# Side-chain replacements in a minibinder against a DUF4924 protein

The starting design is a 78-residue minibinder that lays two helices against a mostly helical site on a DUF4924 domain-containing protein from a Cytophagales bacterium. All structures here are predicted, and every verdict on binding is computed from them, not measured.

Target sequence: MASLEDKRVQNISEYIIQVYQAEDLIRQHKFNLDALFAEHIDALGGSEEEKSQNRAWYTKVAHALEEEGSQEKGHLGRLDEYIKELNEIHFHLLRSDRVYRGHFDQAKLHINRHMQAHGGELSNPIQICLNGIFLFKSKRAKQEALTESDREGMHAFVELCSYLSYRYRSRHESNGSD

Starting binder: SPLIKKLKAVLIDEYEFLSGLLAKRSKRLTEAIQEVKDAEEEDEPDEKNVKRLKDAVKYIIESMEDAIKKMKDLAKAL

Predicted structure:
Amino acid sequence: MASLEDKRVQNISEYIIQVYQAEDLIRQHKFNLDALFAEHIDALGGSEEEKSQNRAWYTKVAHALEEEGSQEKGHLGRLDEYIKELNEIHFHLLRSDRVYRGHFDQAKLHINRHMQAHGGELSNPIQICLNGIFLFKSKRAKQEALTESDREGMHAFVELCSYLSYRYRSRHESNGSD
Amino acid sequence: SPLIKKLKAVLIDEYEFLSGLLAKRSKRLTEAIQEVKDAEEEDEPDEKNVKRLKDAVKYIIESMEDAIKKMKDLAKAL
């Protein structure tokens, strides 16, 4: 719990991806959390404290999905709010930050390729990047084939989102030190 | 066991991915440090630009430290 909330503060994009992964896994087990725990927590190494924290994490996400009526599809609404803010920062930085423009230039061809293959809107490009990272991680977990272009796209998306998350953190820390 | 082999393969692939990111970030760090040096050595340095370039260096260092930490955690899990 604390380390996952630390990621929300330190790297919002990684937090969003981890929630997406939890949503997907919970749905695969049809909200049978005991089966999920046995297959994906208890089979791993780690202390009983770590296992307990992971169980609490999945329980929290599952309850939130049920409360929002999103058991079959979609994402927790709070994540959409974060992504909306990230898109606002993205468009601001495209006008004002040469370093960010460089990251975007590396990612834009891959954004277009992902959109052609899987859909999405250019008005919401950060959602496309996050979906691309999630898809890549999903394919890797299933040991599906990944091309060099897939790996290059993953690198470009991660670099863009990492810089964007750093600027998000800085924006939210501007009223205090660090 | 086939499940353990699958998990280890995923962890190894993540480790190699992070190693690639670290290498790219290291190259960018070298370039970013040079940009700061060049900007500071101009006859009339633009202080706002120098600060922006230094902030970029700080970001790169933090992102490399994060990648190294994740790689250490993955190595312990293997």

On the binder's helix 1, Phe17 rests against the target's Met154, His155 and Val158, with Leu21 alongside. Asp13 and Glu14 pair with target Arg140, while Arg25 and Arg28 pair with target Glu159. On helix 2, Tyr59 lies against the target's Ser162, Tyr163 and Tyr166, and Glu62 forms a salt bridge with target Arg169.

All replacements are in the binder. Each variant is built on the running best and compared with it.

## Along the two binder helices

The Leu7Phe/Lys24Arg variant's predicted affinity for the target decreases. Both positions are on helix 1. Phe7 meets target Leu44 much as leucine does, and Arg24 leans on target His155, which lysine only brushes. Elsewhere, Phe17 gains contact with target Phe136, but the binder loses salt bridges to target Arg151 and Glu159, along with Tyr59's hydrogen bond to target Ser162. The larger side chains may disturb the fit, though neither can be blamed individually.

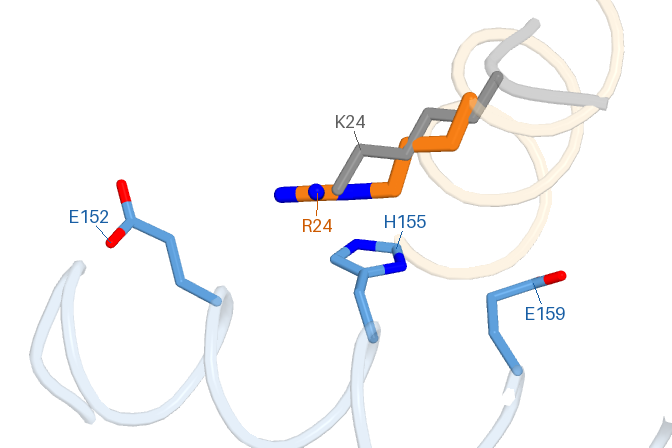
Lys24Arg near target Glu152, His155 and Glu159, with the old side chain in gray, the new one in orange and target residues in blue. In every panel, a dashed line is a polar contact in that particular model; the text counts only contacts that most of the models share.

With Phe17Trp/Tyr59Asp, predicted target engagement falls sharply. The model cannot place this variant reliably, so there are no new contacts to read. Tryptophan may be too bulky for the space around target Met154 and Val158, while aspartate gives up the ring that covers target Tyr163 and Tyr166. Either could account for the result.

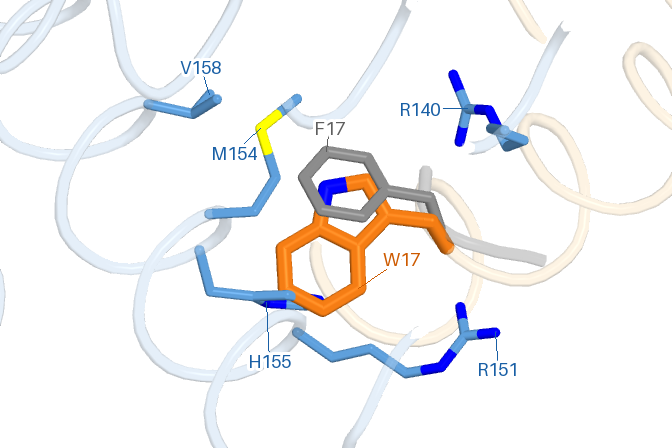
Phe17Trp, with the variant laid onto the earlier design's pose, near target Met154, His155 and Val158.

## Charged and polar positions on both helices

Next to the running best, the Asp13Glu/Arg52Glu variant is predicted to bind better. Glu13 still lies against target Arg140, although aspartate's salt bridges to that residue and Arg151 disappear, as does Arg28's to target Glu159. On helix 2, Arg52 sits close to target Arg98, whereas Glu52 makes no lasting contact. Relief of that like-charge repulsion is a plausible explanation, but the pair is not separated. Both replacements carry forward.

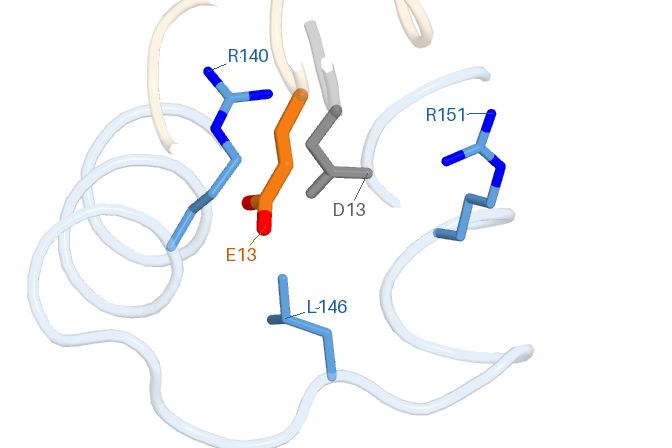
Asp13Glu beside target Arg140, Leu146 and Arg151.

In the Lys24Ser/Asn49Glu variant, modelled recognition of the target is better. Lys24 grazes target His155, and serine grazes His155 and Glu159. Position 49, on helix 2, has no steady partner before or after, so the contacts do not explain the gain. A more negative binder may suit the surroundings of target Arg98. This variant becomes the running best.

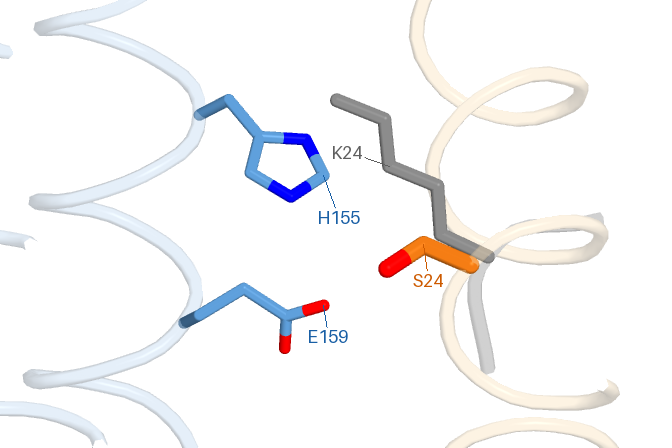
Lys24Ser near target His155 and Glu159.

## Facing target His155, Val158 and Glu159

Taken alone, Leu21Ile is expected to bind less tightly than the running best. Leucine reaches the target's His155, Val158 and Glu159, while isoleucine misses Val158. The binder's Glu14 also stops lying against target Arg140. Isoleucine branches closer to the backbone, which probably puts its bulk in a less useful place for this patch.

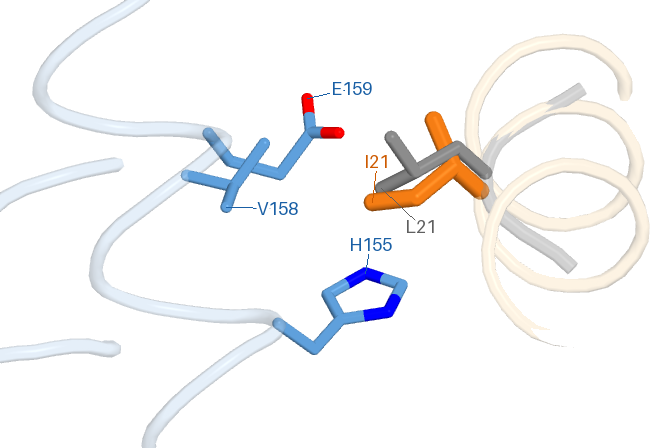
Leu21Ile beside target His155, Val158 and Glu159.

Against the running best, Phe17Ile/Arg28Asn loses heavily on predicted affinity. No dependable bound arrangement emerges. The variant removes both the ring that covers the target's Met154, His155 and Val158 and the positive charge that, in the running best, again pairs with target Glu159. Their separate costs are unknown.

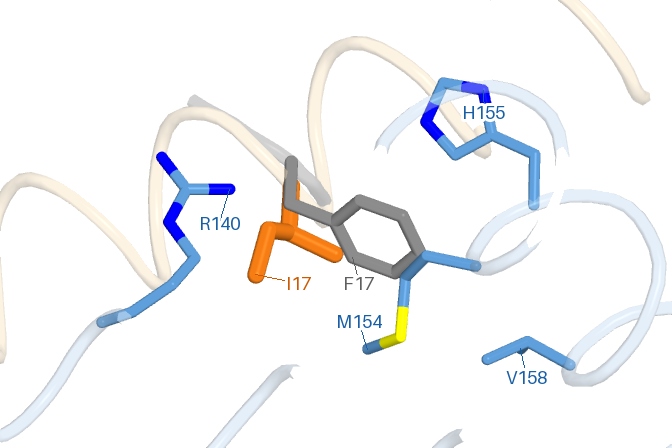
Phe17Ile near target Arg140, Met154, His155 and Val158.

The Arg28Tyr/Leu53Trp variant's computed affinity drops steeply. Tyr28 trades the salt bridge with target Glu159 for contact with target His103 and a hydrogen bond to target Gln106. On helix 2, Leu53 only skims target Arg98, whereas tryptophan presses against target Val99. Meanwhile, Glu14's packing against target Arg140 and Tyr59's hydrogen bond to target Ser162 are lost. The big rings may gain local contacts at the expense of the overall fit.

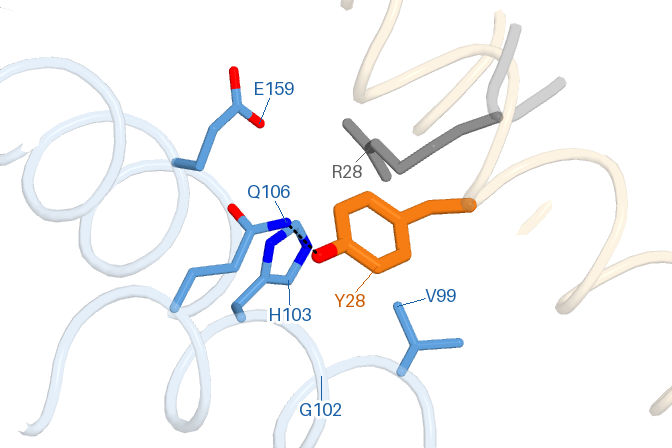
Arg28Tyr among target Val99, His103, Gln106 and Glu159.

## Around target Arg140 and Met154

Glu13Met/Lys70Ile reduces predicted target engagement. Met13 touches the target's Arg140 and also Gln143, but Ile70, on helix 2, cannot keep lysine's salt bridge to the target's Glu14. The binder shifts: Phe17 picks up contacts, while Tyr59 loses its hydrogen bond to target Ser162 and Glu62 its salt bridge to target Arg169. The charges removed may help hold the binder in register.

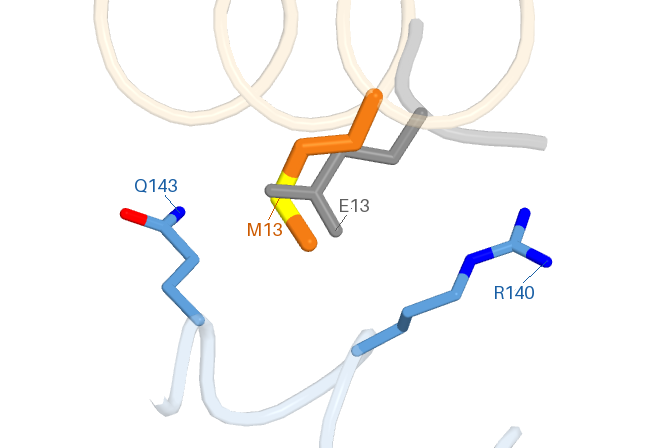
Glu13Met beside target Arg140 and Gln143.

Next to the running best, Phe17Leu is predicted to bind far worse. Leucine retains target Met154 and His155 but falls short of Val158. The binder's Glu14 loses its packing against target Arg140, and a new backbone hydrogen bond between Glu13 and that arginine does not compensate. This variant isolates position 17. Together with the tryptophan and isoleucine variants, it suggests that the site favors phenylalanine's particular size and flat shape.

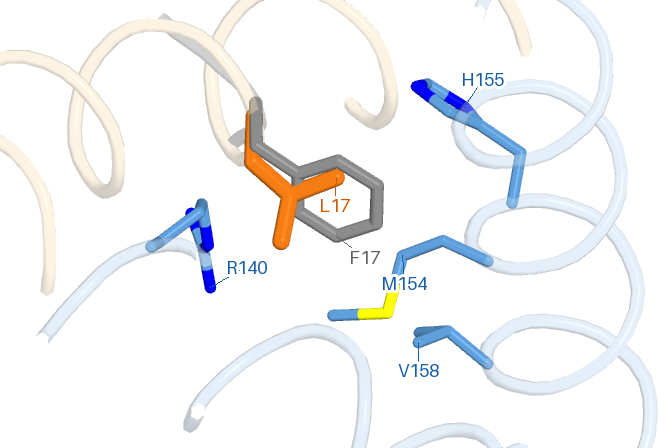
Phe17Leu near target Arg140, Met154, His155 and Val158.

In the Glu14Asp variant, modelled recognition is poorer. The binder's glutamate forms salt bridges to target Lys137 and Arg140 and lies along the arginine. Aspartate keeps only the salt bridge to Arg140. Since the charge is unchanged, the likely cause is reach: the side chain is one methylene shorter.

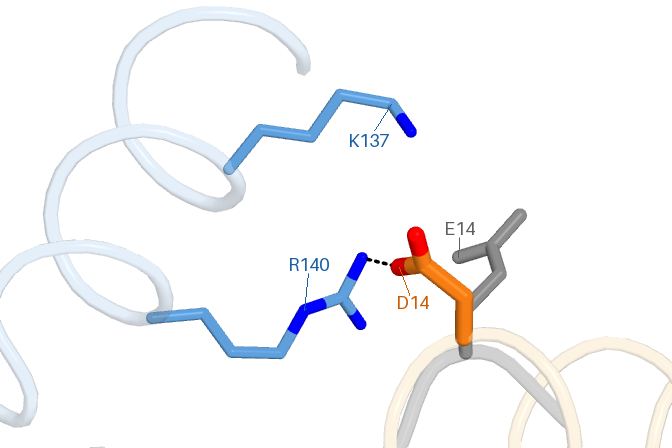
Glu14Asp facing target Lys137 and Arg140.

## Helix 2 beside target Arg98 and Val99

By itself, Leu53Tyr is expected to bind less tightly than the running best. In place of leucine's light touch on target Arg98, tyrosine hydrogen-bonds to that residue's backbone and rests against target Val99. These added contacts do not explain the loss. As with tryptophan, a large ring may be awkward to accommodate here.

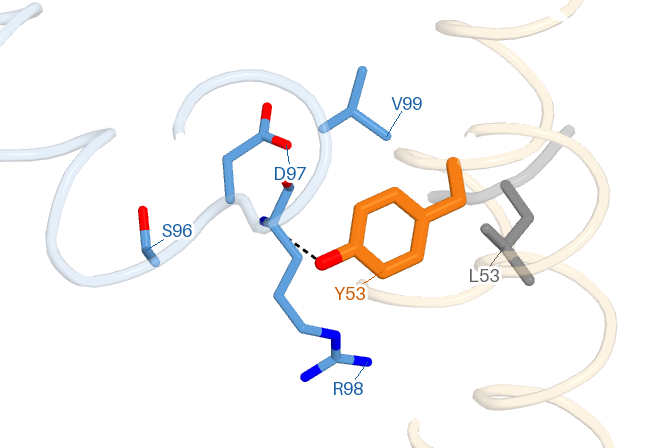
Leu53Tyr near target Asp97, Arg98 and Val99.

Against the running best, Ala56Asn wins on predicted affinity. Alanine hardly reaches target Val99, while asparagine settles against it. The neighboring binder residue Asp55 also gains packing and a hydrogen bond with target Tyr166. A modest increase in size seems to fill a gap and seat helix 2 more snugly. Asn56 carries forward.

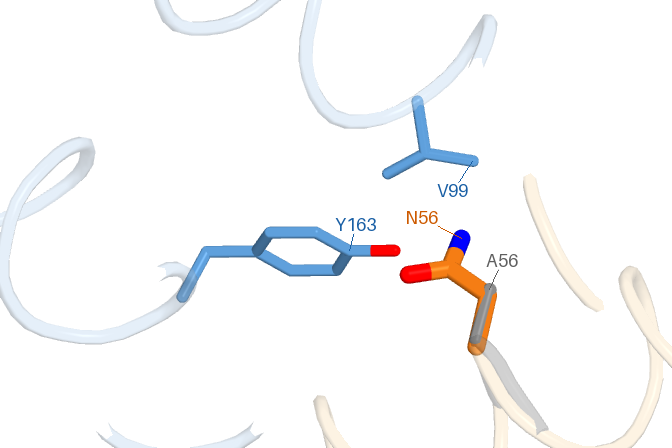
Ala56Asn beside target Val99 and Tyr163.

## The rim and the patch around target Ser162

The Leu7Arg variant's predicted affinity is roughly maintained. Leucine in the running best just brushes target Glu39 and Leu44. Arginine lies against Leu44, presumably using its aliphatic stem, while the binder's Glu14 loses its salt bridge to target Arg140. Position 7 seems to have some latitude, but the running best keeps leucine.

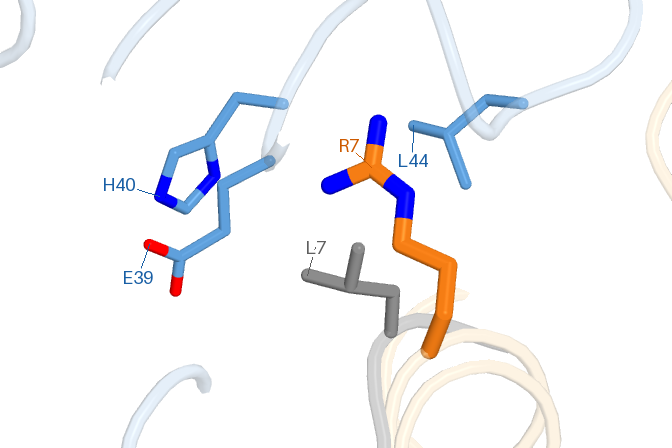
Leu7Arg near target Glu39, His40 and Leu44.

With Leu29Phe/Glu42Ala, computed target engagement is comparable to that of the running best. Neither position 29 on helix 1 nor position 42 in the loop has a steady target contact before or after, which fits the neutral result. A salt bridge appears between binder Glu49 and target Arg98 without a clear benefit. Neither replacement is kept.

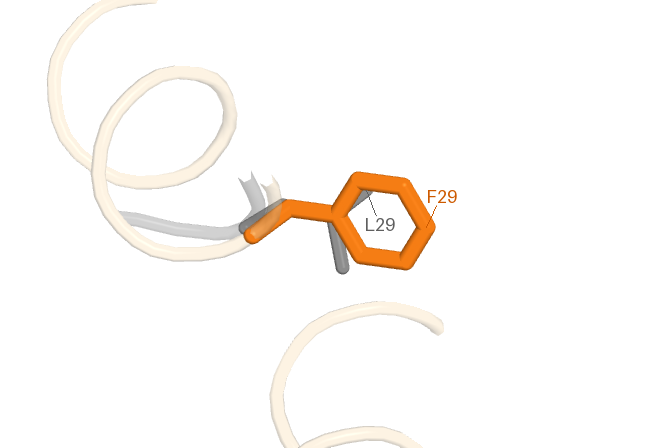
Leu29Phe, with no target residue close enough to be drawn.

Next to the running best, Glu49Asn/Tyr59Gln is predicted to bind worse. Asn49 gives up glutamate's charge and its faint contact with target Arg98. Gln59 still hydrogen-bonds to target Ser162 and touches target Tyr163 and Tyr166, but loses tyrosine's packing against Ser162 and its hydrogen bond to the Tyr163 backbone. Binder Glu62 gains contact with Tyr166. Glutamine looks like an incomplete substitute for the ring, although the change at 49 may contribute too.

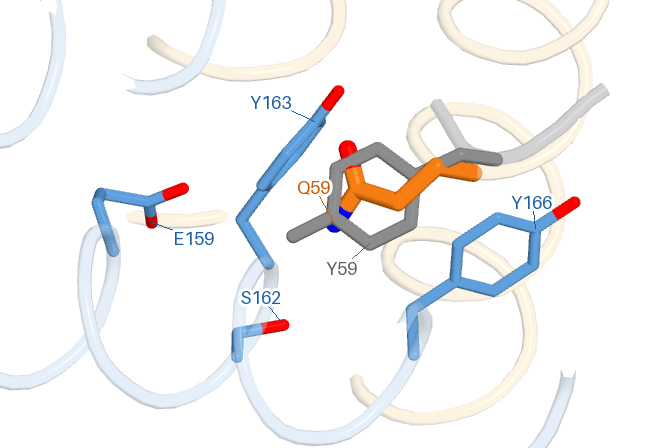
Tyr59Gln among target Ser162, Tyr163 and Tyr166.

In the Leu7Gln/Arg25Tyr variant, modelled recognition is poorer. Gln7 only grazes target Leu44. Tyr25 stays against target Glu159 but lacks arginine's salt bridge to it and hydrogen bond to target Ser162. Binder Asp55 also lets go of target Tyr166. New links from Ser24 to target Glu159 and from Glu49 to target Arg98 are not enough. Given the earlier tolerance at position 7, losing Arg25 is the likelier cause.

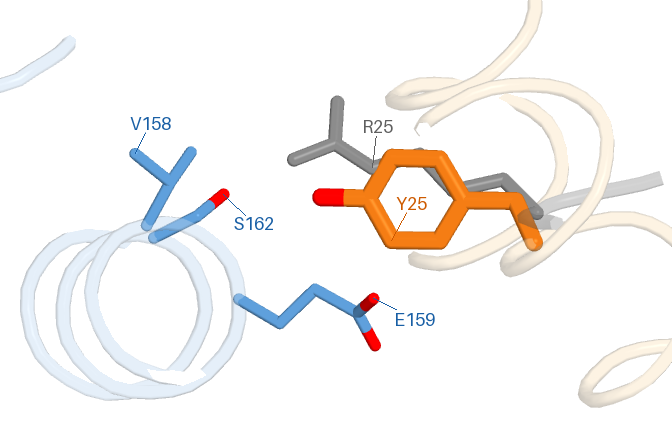
Arg25Tyr near target Val158, Glu159 and Ser162.

The Leu53Phe/Glu62Ser variant is expected to bind less tightly than the running best. Phe53 makes fuller contact with target Arg98 than leucine does, but short, neutral Ser62 loses the salt bridge to target Arg169. Asp55 again parts from target Tyr166. The missing charge could be responsible, as could the ring, since every aromatic tried at 53 comes with a predicted loss.

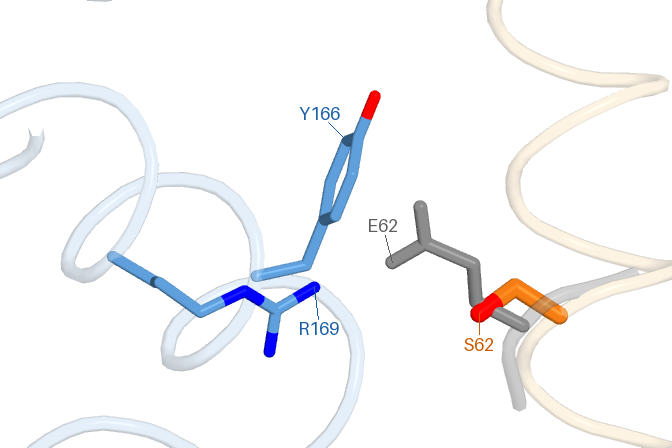
Glu62Ser near target Tyr166 and Arg169.

Against the running best, Leu3Phe roughly ties on predicted affinity. Near the start of helix 1, phenylalanine turns a glancing contact with target Glu39 into a closer one, and binder Asp73 picks up target Met1. These peripheral contacts apparently add little, and Leu3 stays.

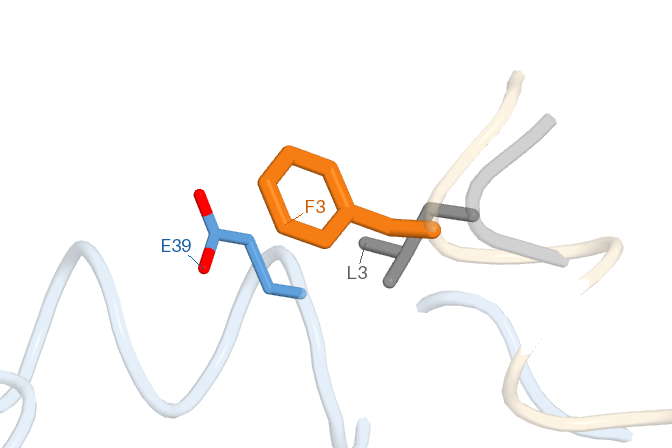
Leu3Phe beside target Glu39.

## The interface as a whole

The best design overall is Asp13Glu/Lys24Ser/Asn49Glu/Arg52Glu/Ala56Asn. It has a confidently modelled interface and is predicted to bind far better than the starting design.

Final binder: SPLIKKLKAVLIEEYEFLSGLLASRSKRLTEAIQEVKDAEEEDEPDEKEVKELKDNVKYIIESMEDAIKKMKDLAKAL

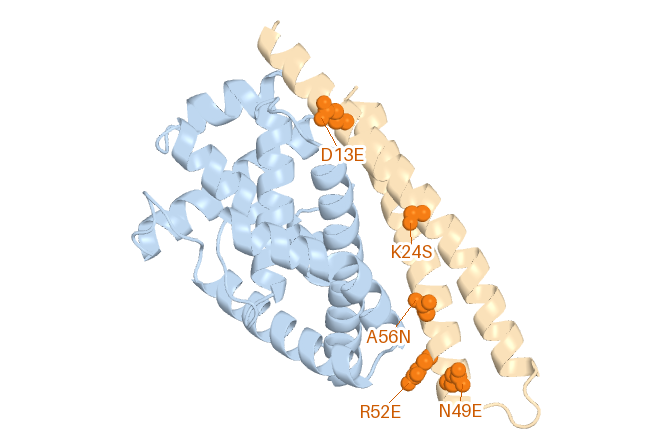
The whole final complex, with the target in pale blue, the binder in pale orange and the side chains that differ from the start as orange spheres.

At the center, the predictions favor phenylalanine at binder position 17 and leucine at 21, both reaching target Val158. They also favor tyrosine at 59, where it combines packing with hydrogen bonds at target Ser162 and Tyr163. Position 56 does better with asparagine than alanine against target Val99.

Around that center, they favor long, complementary charges, most clearly binder Glu14 facing target Lys137 and Arg140. Paired replacements give less direct support for Arg25 and Arg28 at target Glu159, Glu62 at target Arg169, and Lys70 at the target's Glu14. The same caution applies to Glu13, a small Ser24, and acidic residues at 49 and 52 near target Arg98.

The predictions argue against reshaping positions 17 and 21, shortening binder Glu14, putting an aromatic ring at 53 and, more tentatively, placing a positive charge beside target Arg98. Extra contacts at rim positions 3 and 7 bring no clear predicted benefit.